The target is a polymerase beta nucleotidyltransferase domain-containing protein from Metabacillus indicus, possibly just one domain of it. Its site spans helices, strands and a loop, mixing hydrophobic side chains with charged ones.

Target sequence: MVEHFWITCLQKEIKKNNKLLFLIENEQMRIFLFGSAKNNKSPNDLDLLLTYNNEVISLEEISKIKKELKTYFYSLDLGITIDLLFLSYIEERQISFVRKECALKIY

The starting design, a 77-residue minibinder: SRKDLIVETALDIVDFFGRNHPEFRREARKLFEDYRDGKIDADELERRFREIKKKYSEKYILYAMELLDRRIDLLKQ

The predicted pose of the binder on its target:
Amino acid sequence: MVEHFWITCLQKEIKKNNKLLFLIENEQMRIFLFGSAKNNKSPNDLDLLLTYNNEVISLEEISKIKKELKTYFYSLDLGITIDLLFLSYIEERQISFVRKECALKIY
Amino acid sequence: SRKDLIVETALDIVDFFGRNHPEFRREARKLFEDYRDGKIDADELERRFREIKKKYSEKYILYAMELLDRRIDLLKQ
Repeated sequence: MVEHFWITCLQKEIKKNNKLLFLIENEQMRIFLFGSAKNNKSPNDLDLLLTYNNEVISLEEISKIKKELKTYFYSLDLGITIDLLFLSYIEERQISFVRKECALKIY
Repeated sequence: SRKDLIVETALDIVDFFGRNHPEFRREARKLFEDYRDGKIDADELERRFREIKKKYSEKYILYAMELLDRRIDLLKQ
């Protein structure tokens, strides 16, 4: 229920980013929520995992996206900290992060 | 440079997975910073990271270990 509010909020903000939407629609990026916010009405932070296809998206592009998103979420002043974790598809499979953390795909 | 980006992503991994493990975070950050600053080379980075890994078994640190080993391999190329 609290996670539904933050999921809806995050989905709205992601939809405003045409670059992210393009990558998601072309299956080159996926976005997950994990950590305590999945099950907590009053989480201290929101943990987002962004996975990406490193055969298509370079480290330079990921570094740029990461900096832009950090700046963007900070500027929103939502009253909650948003922590971003970026893993390539290969890295996520290597450690089985989505499965082990029961991450919820929000895009 | 490409190596600078690899170190940047390594530091992000250390910060994220070490956020509740301040001793690991300090040790691993210093190690990758020493490499970035030219104080050690990639072989010495690998050797010292191997020693750091022996000290920890917590789940989030184990995630970091696997991801950071990959970064070190890239730096050795």

All structures here are computed, and every verdict on binding is a prediction drawn from the modeled interface, never a measurement. Each candidate makes one or two swaps in the parent sequence, the best binder design so far.

The binder presents its first and fourth helices to the site. Helix 1 runs past the target's Leu59, Ser63 and Lys66 to Phe34 and Leu85, while helix 4 lies against the target's Glu91, Ile95, Phe97 and Glu101.

The first candidate combines L62D and R71S in helix 4. Leu62 has no steady contact with the target, and Arg71 forms a salt bridge with the target's Glu91. The predicted call is that the pair enhances binding. Neither new residue holds a steady contact, but the binder's Glu66 gains a backbone hydrogen bond to the target's Gln94, while contacts with the target's Lys67 and Leu87 disappear. These changes do not readily explain the gain, and neither swap can be credited alone. Both enter the parent sequence.

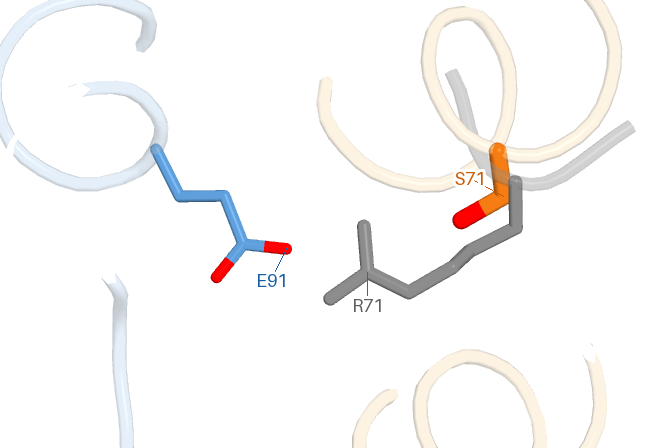
R71S beside the target's Glu91, with the old side chain gray, the new one orange and target residues blue, as in all the close-ups. Here and below, any dashes link polar atoms that lie close in one sampled model; the text follows the consensus of the predictions, so the two can differ.

Next come F16E and R70L. Phe16, in helix 1, rests on the target's Phe34, Leu84 and Leu85, and Arg70, in helix 4, leans on its Ile90. The swaps probably leave the binder holding the target far less tightly, according to the model. Glu16 retains only Leu85, and Leu70 finds no steady partner. Putting a charge on a hydrophobic patch is a plausible cost, though the loss at position 70 may contribute.

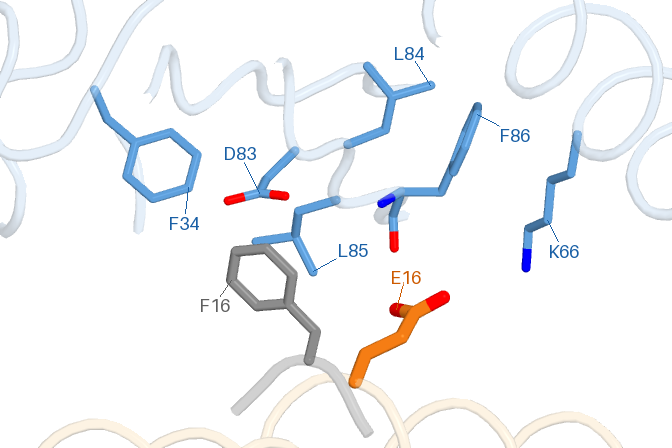
F16E among the target's Phe34, Lys66, Asp83, Leu84, Leu85 and Phe86.

E66A shortens a helix 4 glutamate that touches the target's Ile95 and hydrogen-bonds through its backbone to Gln94. Relative to the parent sequence, the predicted association is essentially unaltered. Ala66 loses the Ile95 contact but keeps the hydrogen bond, which needs no particular side chain. The glutamate itself seems to add little.

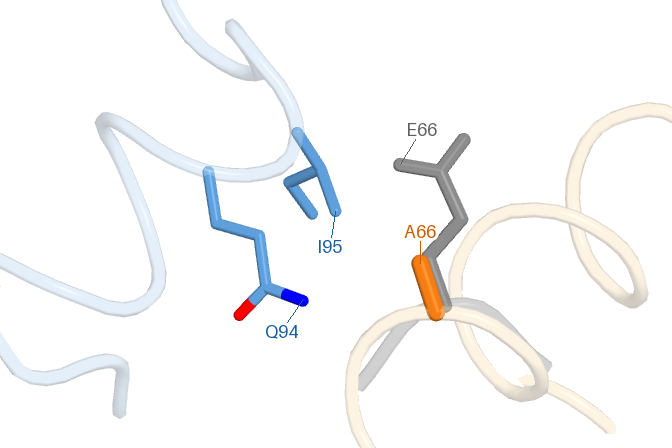
E66A with the target's Gln94 and Ile95.

L5N and L67Y change both helices at once. Leu5 sits against the target's Leu59 and Glu60, and Leu67 against its Glu91 and Ile95. If these swaps go ahead, the parent sequence is expected to remain much the better binder. Asn5 only grazes the target, while Tyr67 reaches Ile95 and Phe97 and hydrogen-bonds to Glu101. The whole binder shifts, losing the links from its Glu8 to Ser63, Lys59 to Glu101 and Tyr63 to Ile95. New local contacts apparently cannot pay for that rearrangement, whichever swap causes it.

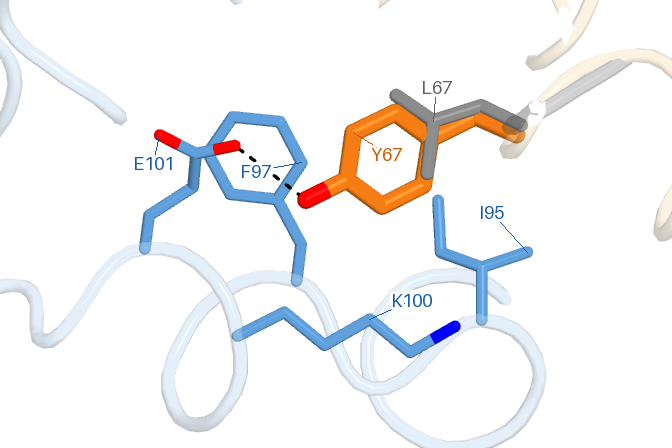
L67Y near the target's Ile95, Phe97, Lys100 and Glu101, with the old binder laid onto the new pose.

D12E lengthens a helix 1 aspartate that forms salt bridges with the target's Lys66 and Lys70. The resulting binder is predicted to be about as tight as the parent sequence. Glu12 pairs with the same lysines, whose flexible side chains can presumably accommodate the extra carbon.

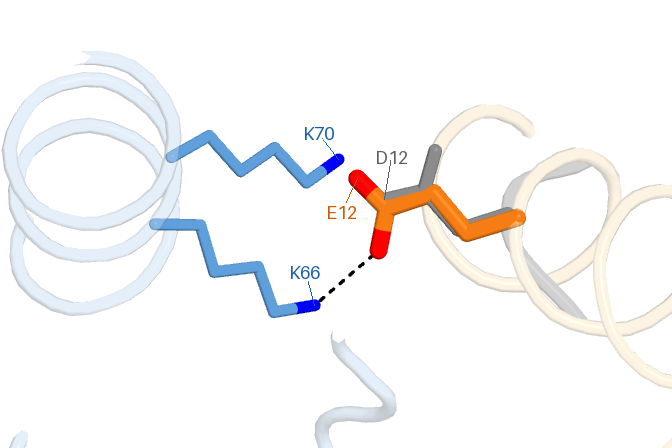
D12E facing the target's Lys66 and Lys70.

L5Y and L67A return to the leucines that cover the target's Leu59 and Glu60, and its Glu91 and Ile95, respectively. In terms of predicted binding, this is a step backward. Tyr5 keeps the old contacts and adds Ser63, but Ala67 scarcely reaches its partners, and the binder's Glu66 also loses Ile95. Thinner packing around Ile95 is a reasonable explanation, although the swaps are not separated.

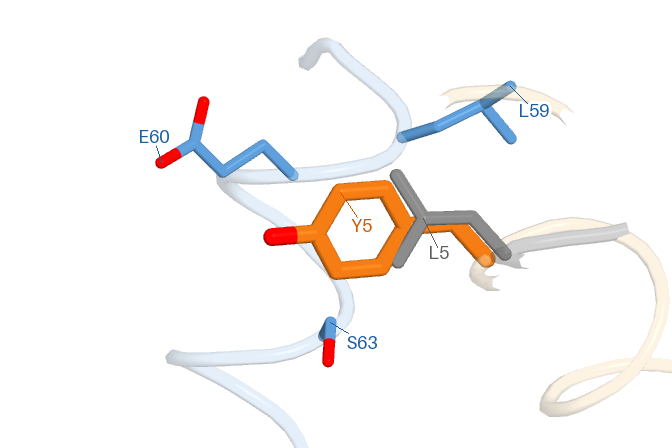
L5Y with the target's Leu59, Glu60 and Ser63.

R2M alters the start of helix 1, where Arg2 just brushes the target's Leu59. The predicted call is no real change in binding. Met2 does settle against Leu59, but a contact at the rim of the interface may be too exposed to matter.

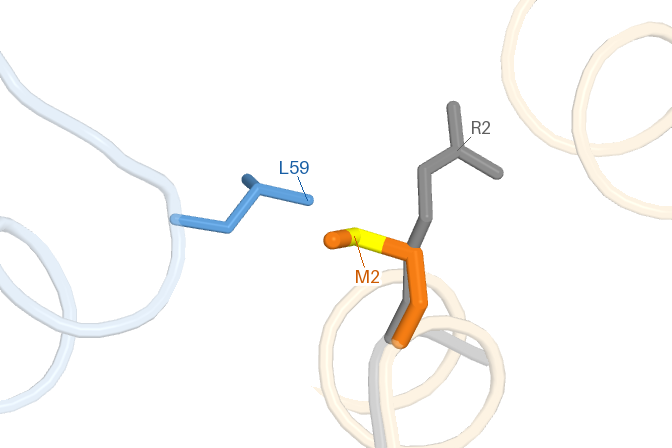
R2M next to the target's Leu59.

R2K replaces the same lightly touching arginine with another positive residue. It probably leaves modeled binding just as tight. Lys2 also lies against Leu59, suggesting that this position accepts long side chains with or without a charge.

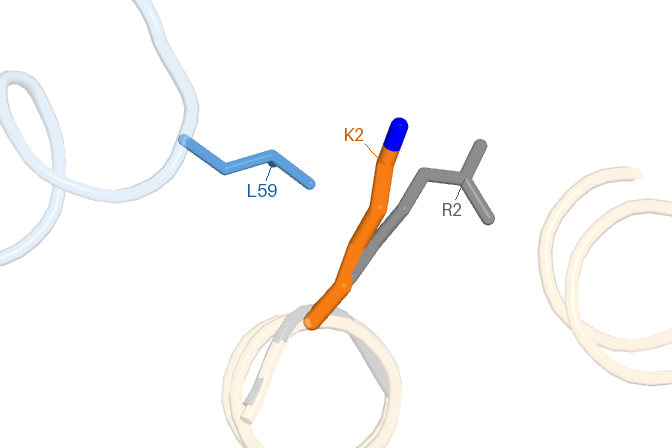
R2K next to the target's Leu59.

F16L substitutes a smaller hydrophobic group for the ring that covers the target's Phe34, Leu84 and Leu85. Relative to the parent sequence, it greatly weakens the predicted association. Leu16 reaches only Leu85, and new polar links from the binder's Arg19 to Asp83 and Tyr60 to Glu101 do not compensate. Hydrophobicity alone seems insufficient, since this patch probably needs the breadth of a ring.

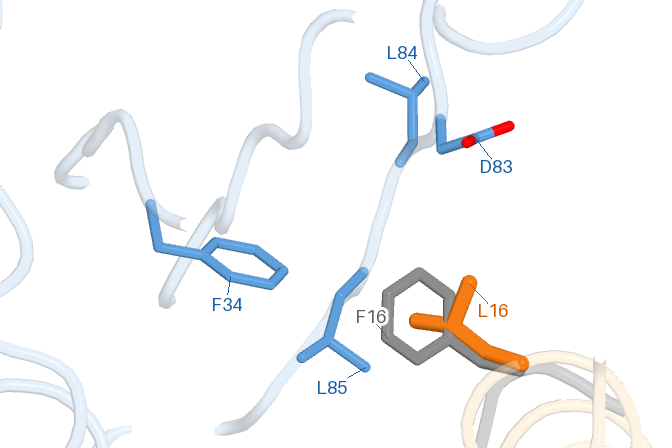
F16L among the target's Phe34, Asp83, Leu84 and Leu85.

F17I changes the neighboring ring, which lies on the target's Leu85 and Phe97. If this swap goes ahead, the parent sequence is expected to be by far the stronger binder. Ile17 makes no steady contact. Its shorter, branched side chain likely cannot span the distance to these hydrophobic partners.

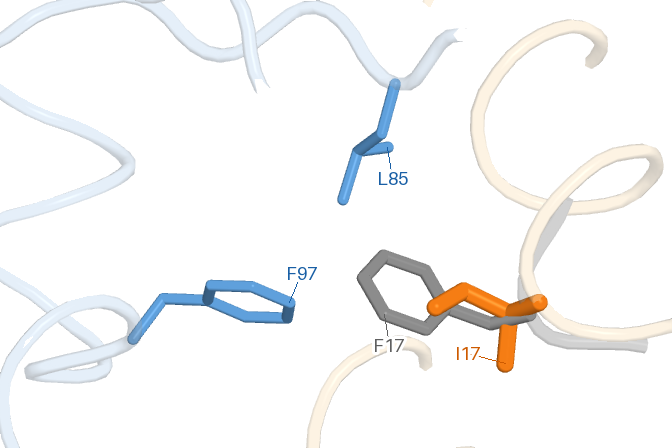
F17I with the target's Leu85 and Phe97.

The next candidate pairs F17I with Y63L. Phe17 contacts Leu85 and Phe97 as before, while Tyr63, in helix 4, lies along the target's Ile95, Phe97, Lys100 and Glu101 and hydrogen-bonds to that glutamate. The result is predicted to be a far looser binder. The model cannot place it confidently, so its contacts are unknown. Removing both rings from around Phe97 may unseat it, but F17I is already costly alone, so the share due to Y63L is unclear.

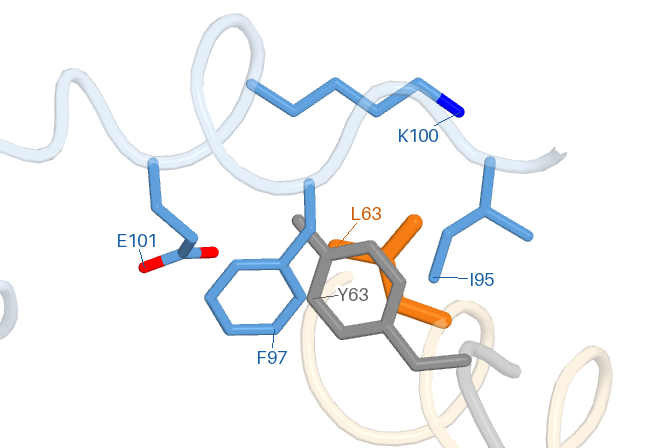
Y63L with the target's Ile95, Phe97, Lys100 and Glu101.

F16Y adds a hydroxyl to the ring over the target's Phe34, Leu84 and Leu85. In terms of predicted binding, it is neither a gain nor a loss. Tyr16 preserves that packing and hydrogen-bonds to the target's Asp47. The ring appears to be what counts, and the new bond may merely replace one to water.

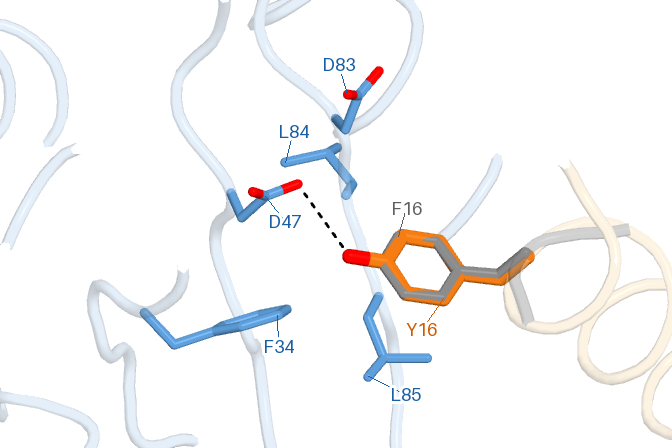
F16Y among the target's Phe34, Asp47, Asp83, Leu84 and Leu85.

E66R reverses the charge of the binder residue that touches the target's Gln94 and Ile95. The predicted call is that binding stays about the same. Arg66 keeps those contacts and adds a hydrogen bond to the backbone of Gln94, but approaches the target's positive Lys100. These effects may cancel, or, as alanine suggests, the side chain may matter little.

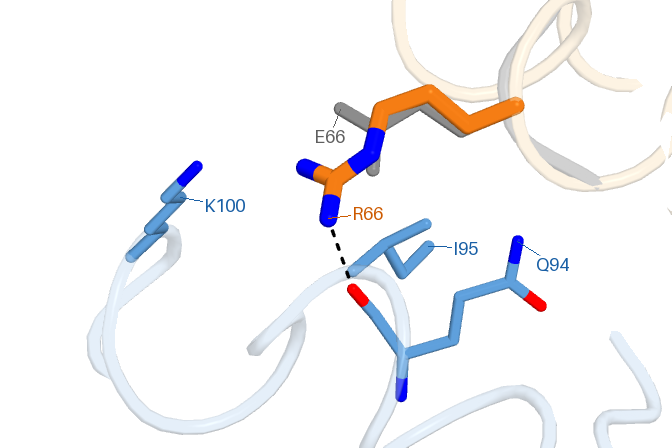
E66R with the target's Gln94, Ile95 and Lys100.

Y63E puts an acid in place of the tyrosine that lies along the target's Ile95, Phe97 and Lys100 and bonds to Glu101. It probably leaves the modeled complex far weaker. Glu63 keeps only the Ile95 packing and brings its negative charge close to Glu101. Lost ring contacts and repulsion likely both contribute, even though the binder's Tyr60 now bonds to Glu101.

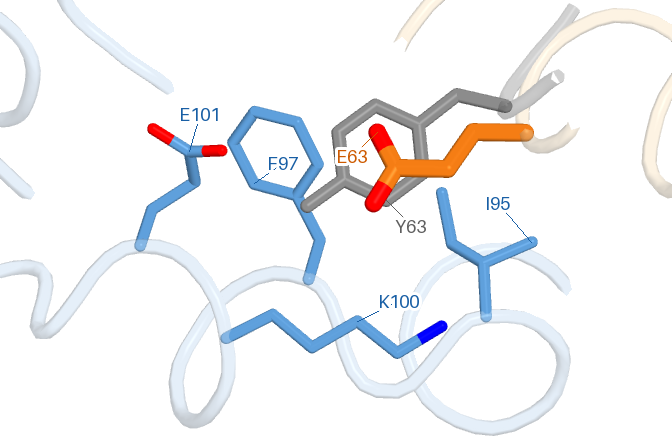
Y63E with the target's Ile95, Phe97, Lys100 and Glu101.

D12V puts a small hydrophobic residue where aspartate pairs with the target's Lys66 and Lys70. Relative to the parent sequence, it sharply weakens the predicted association. Val12 has no steady contact, and the binder's Glu8 and Phe16 lose Ser63 and Leu84, respectively. Since glutamate is tolerated here, negative charge seems to be what helps seat helix 1.

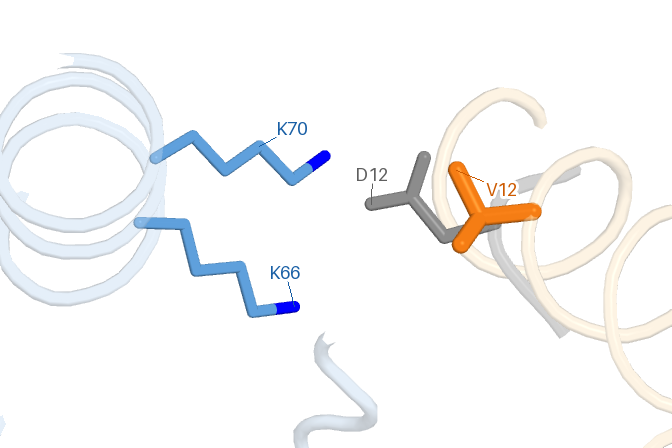
D12V facing the target's Lys66 and Lys70.

T9N changes a helix 1 threonine that only skims the target's Lys66 and Glu91. If this swap goes ahead, the parent sequence is expected to be outperformed. Asn9 hydrogen-bonds to both residues. An amide can accept a bond from lysine and donate one to glutamate, which likely suits it to this spot between opposite charges. T9N joins the parent sequence.

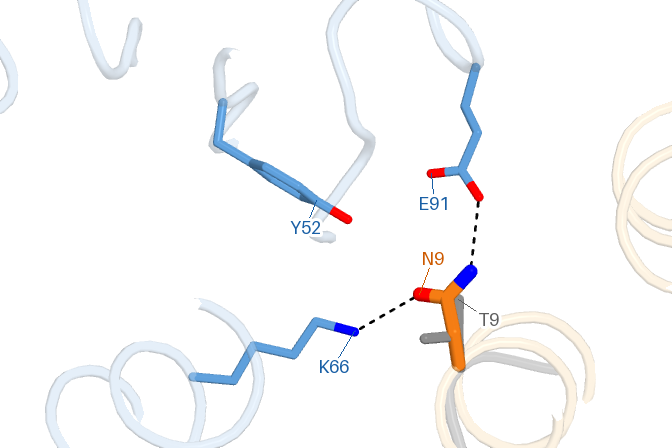
T9N with the target's Tyr52, Lys66 and Glu91.

On this background come F16L and E66L. Phe16 now contacts the target's Phe34, Asp83, Leu84 and Leu85, and Glu66 still meets Gln94 and Ile95. The resulting binder is predicted to be much looser than the parent sequence. Leu66 preserves the glutamate's contacts, whereas Leu16 again keeps only Leu85. Given the earlier result for F16L alone, the missing ring is the likely cause.

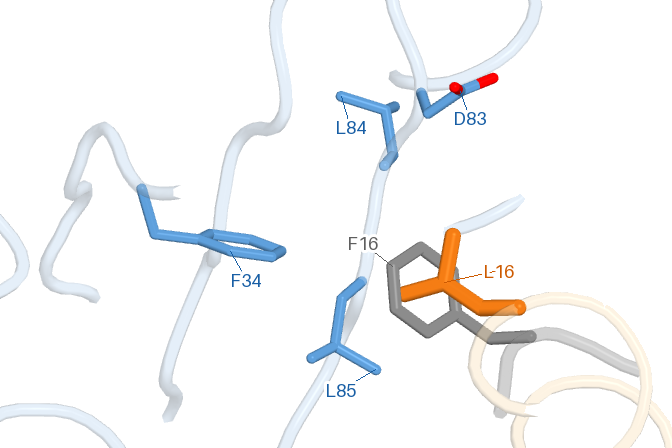
F16L with the target's Phe34, Asp83, Leu84 and Leu85.

E66R is also tried with Asn9 in place, again replacing the glutamate that touches the target's Gln94 and Ile95. In terms of predicted binding, it is roughly level with the parent sequence. Arg66 once more gains a bond to the Gln94 backbone while nearing Lys100, reinforcing the impression of a permissive position.

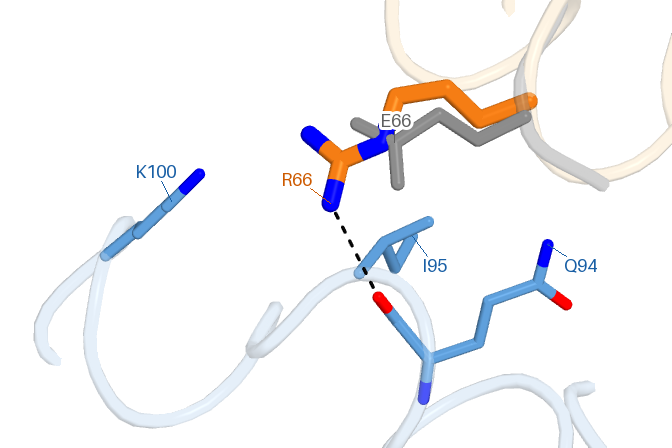
E66R beside the target's Gln94, Ile95 and Lys100.

The best design overall carries T9N, L62D and R71S. It is predicted to bind far better than the starting design, and its interface is modeled with confidence.

Final sequence: SRKDLIVENALDIVDFFGRNHPEFRREARKLFEDYRDGKIDADELERRFREIKKKYSEKYIDYAMELLDRSIDLLKQ

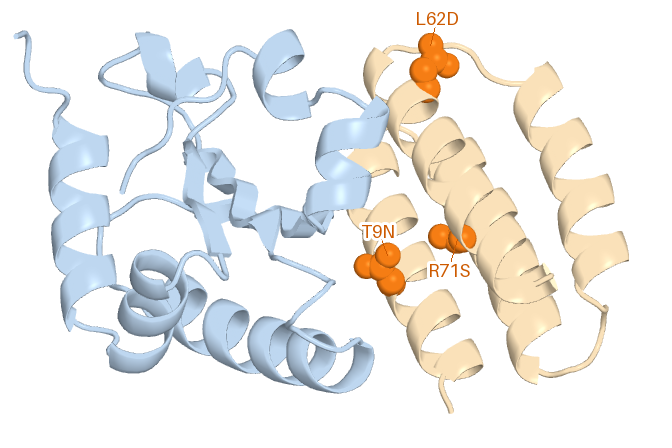
The final complex, with the target pale blue, the binder pale orange and the side chains that differ from the start as orange spheres.

For this target, the predictions favor a binder with aromatic anchors: phenylalanine or tyrosine at position 16 over the target's Phe34, Leu84 and Leu85, phenylalanine at 17 against Leu85 and Phe97, and tyrosine at 63 along Ile95, Phe97, Lys100 and Glu101. They also favor polar partners for the target's Lys66, namely an acid at binder position 12 and an asparagine at 9 that also reaches Glu91. The binder's Leu5 and Leu67 look worth keeping, and Asp62 with Ser71 is favored, though the evidence for each comes only from paired swaps. Binder positions 2 and 66 tolerate variety. The changes to avoid, by these predictions, are trading the anchoring rings for aliphatic or acidic side chains, placing a negative charge at 63 beside the target's Glu101, and removing the charge at 12.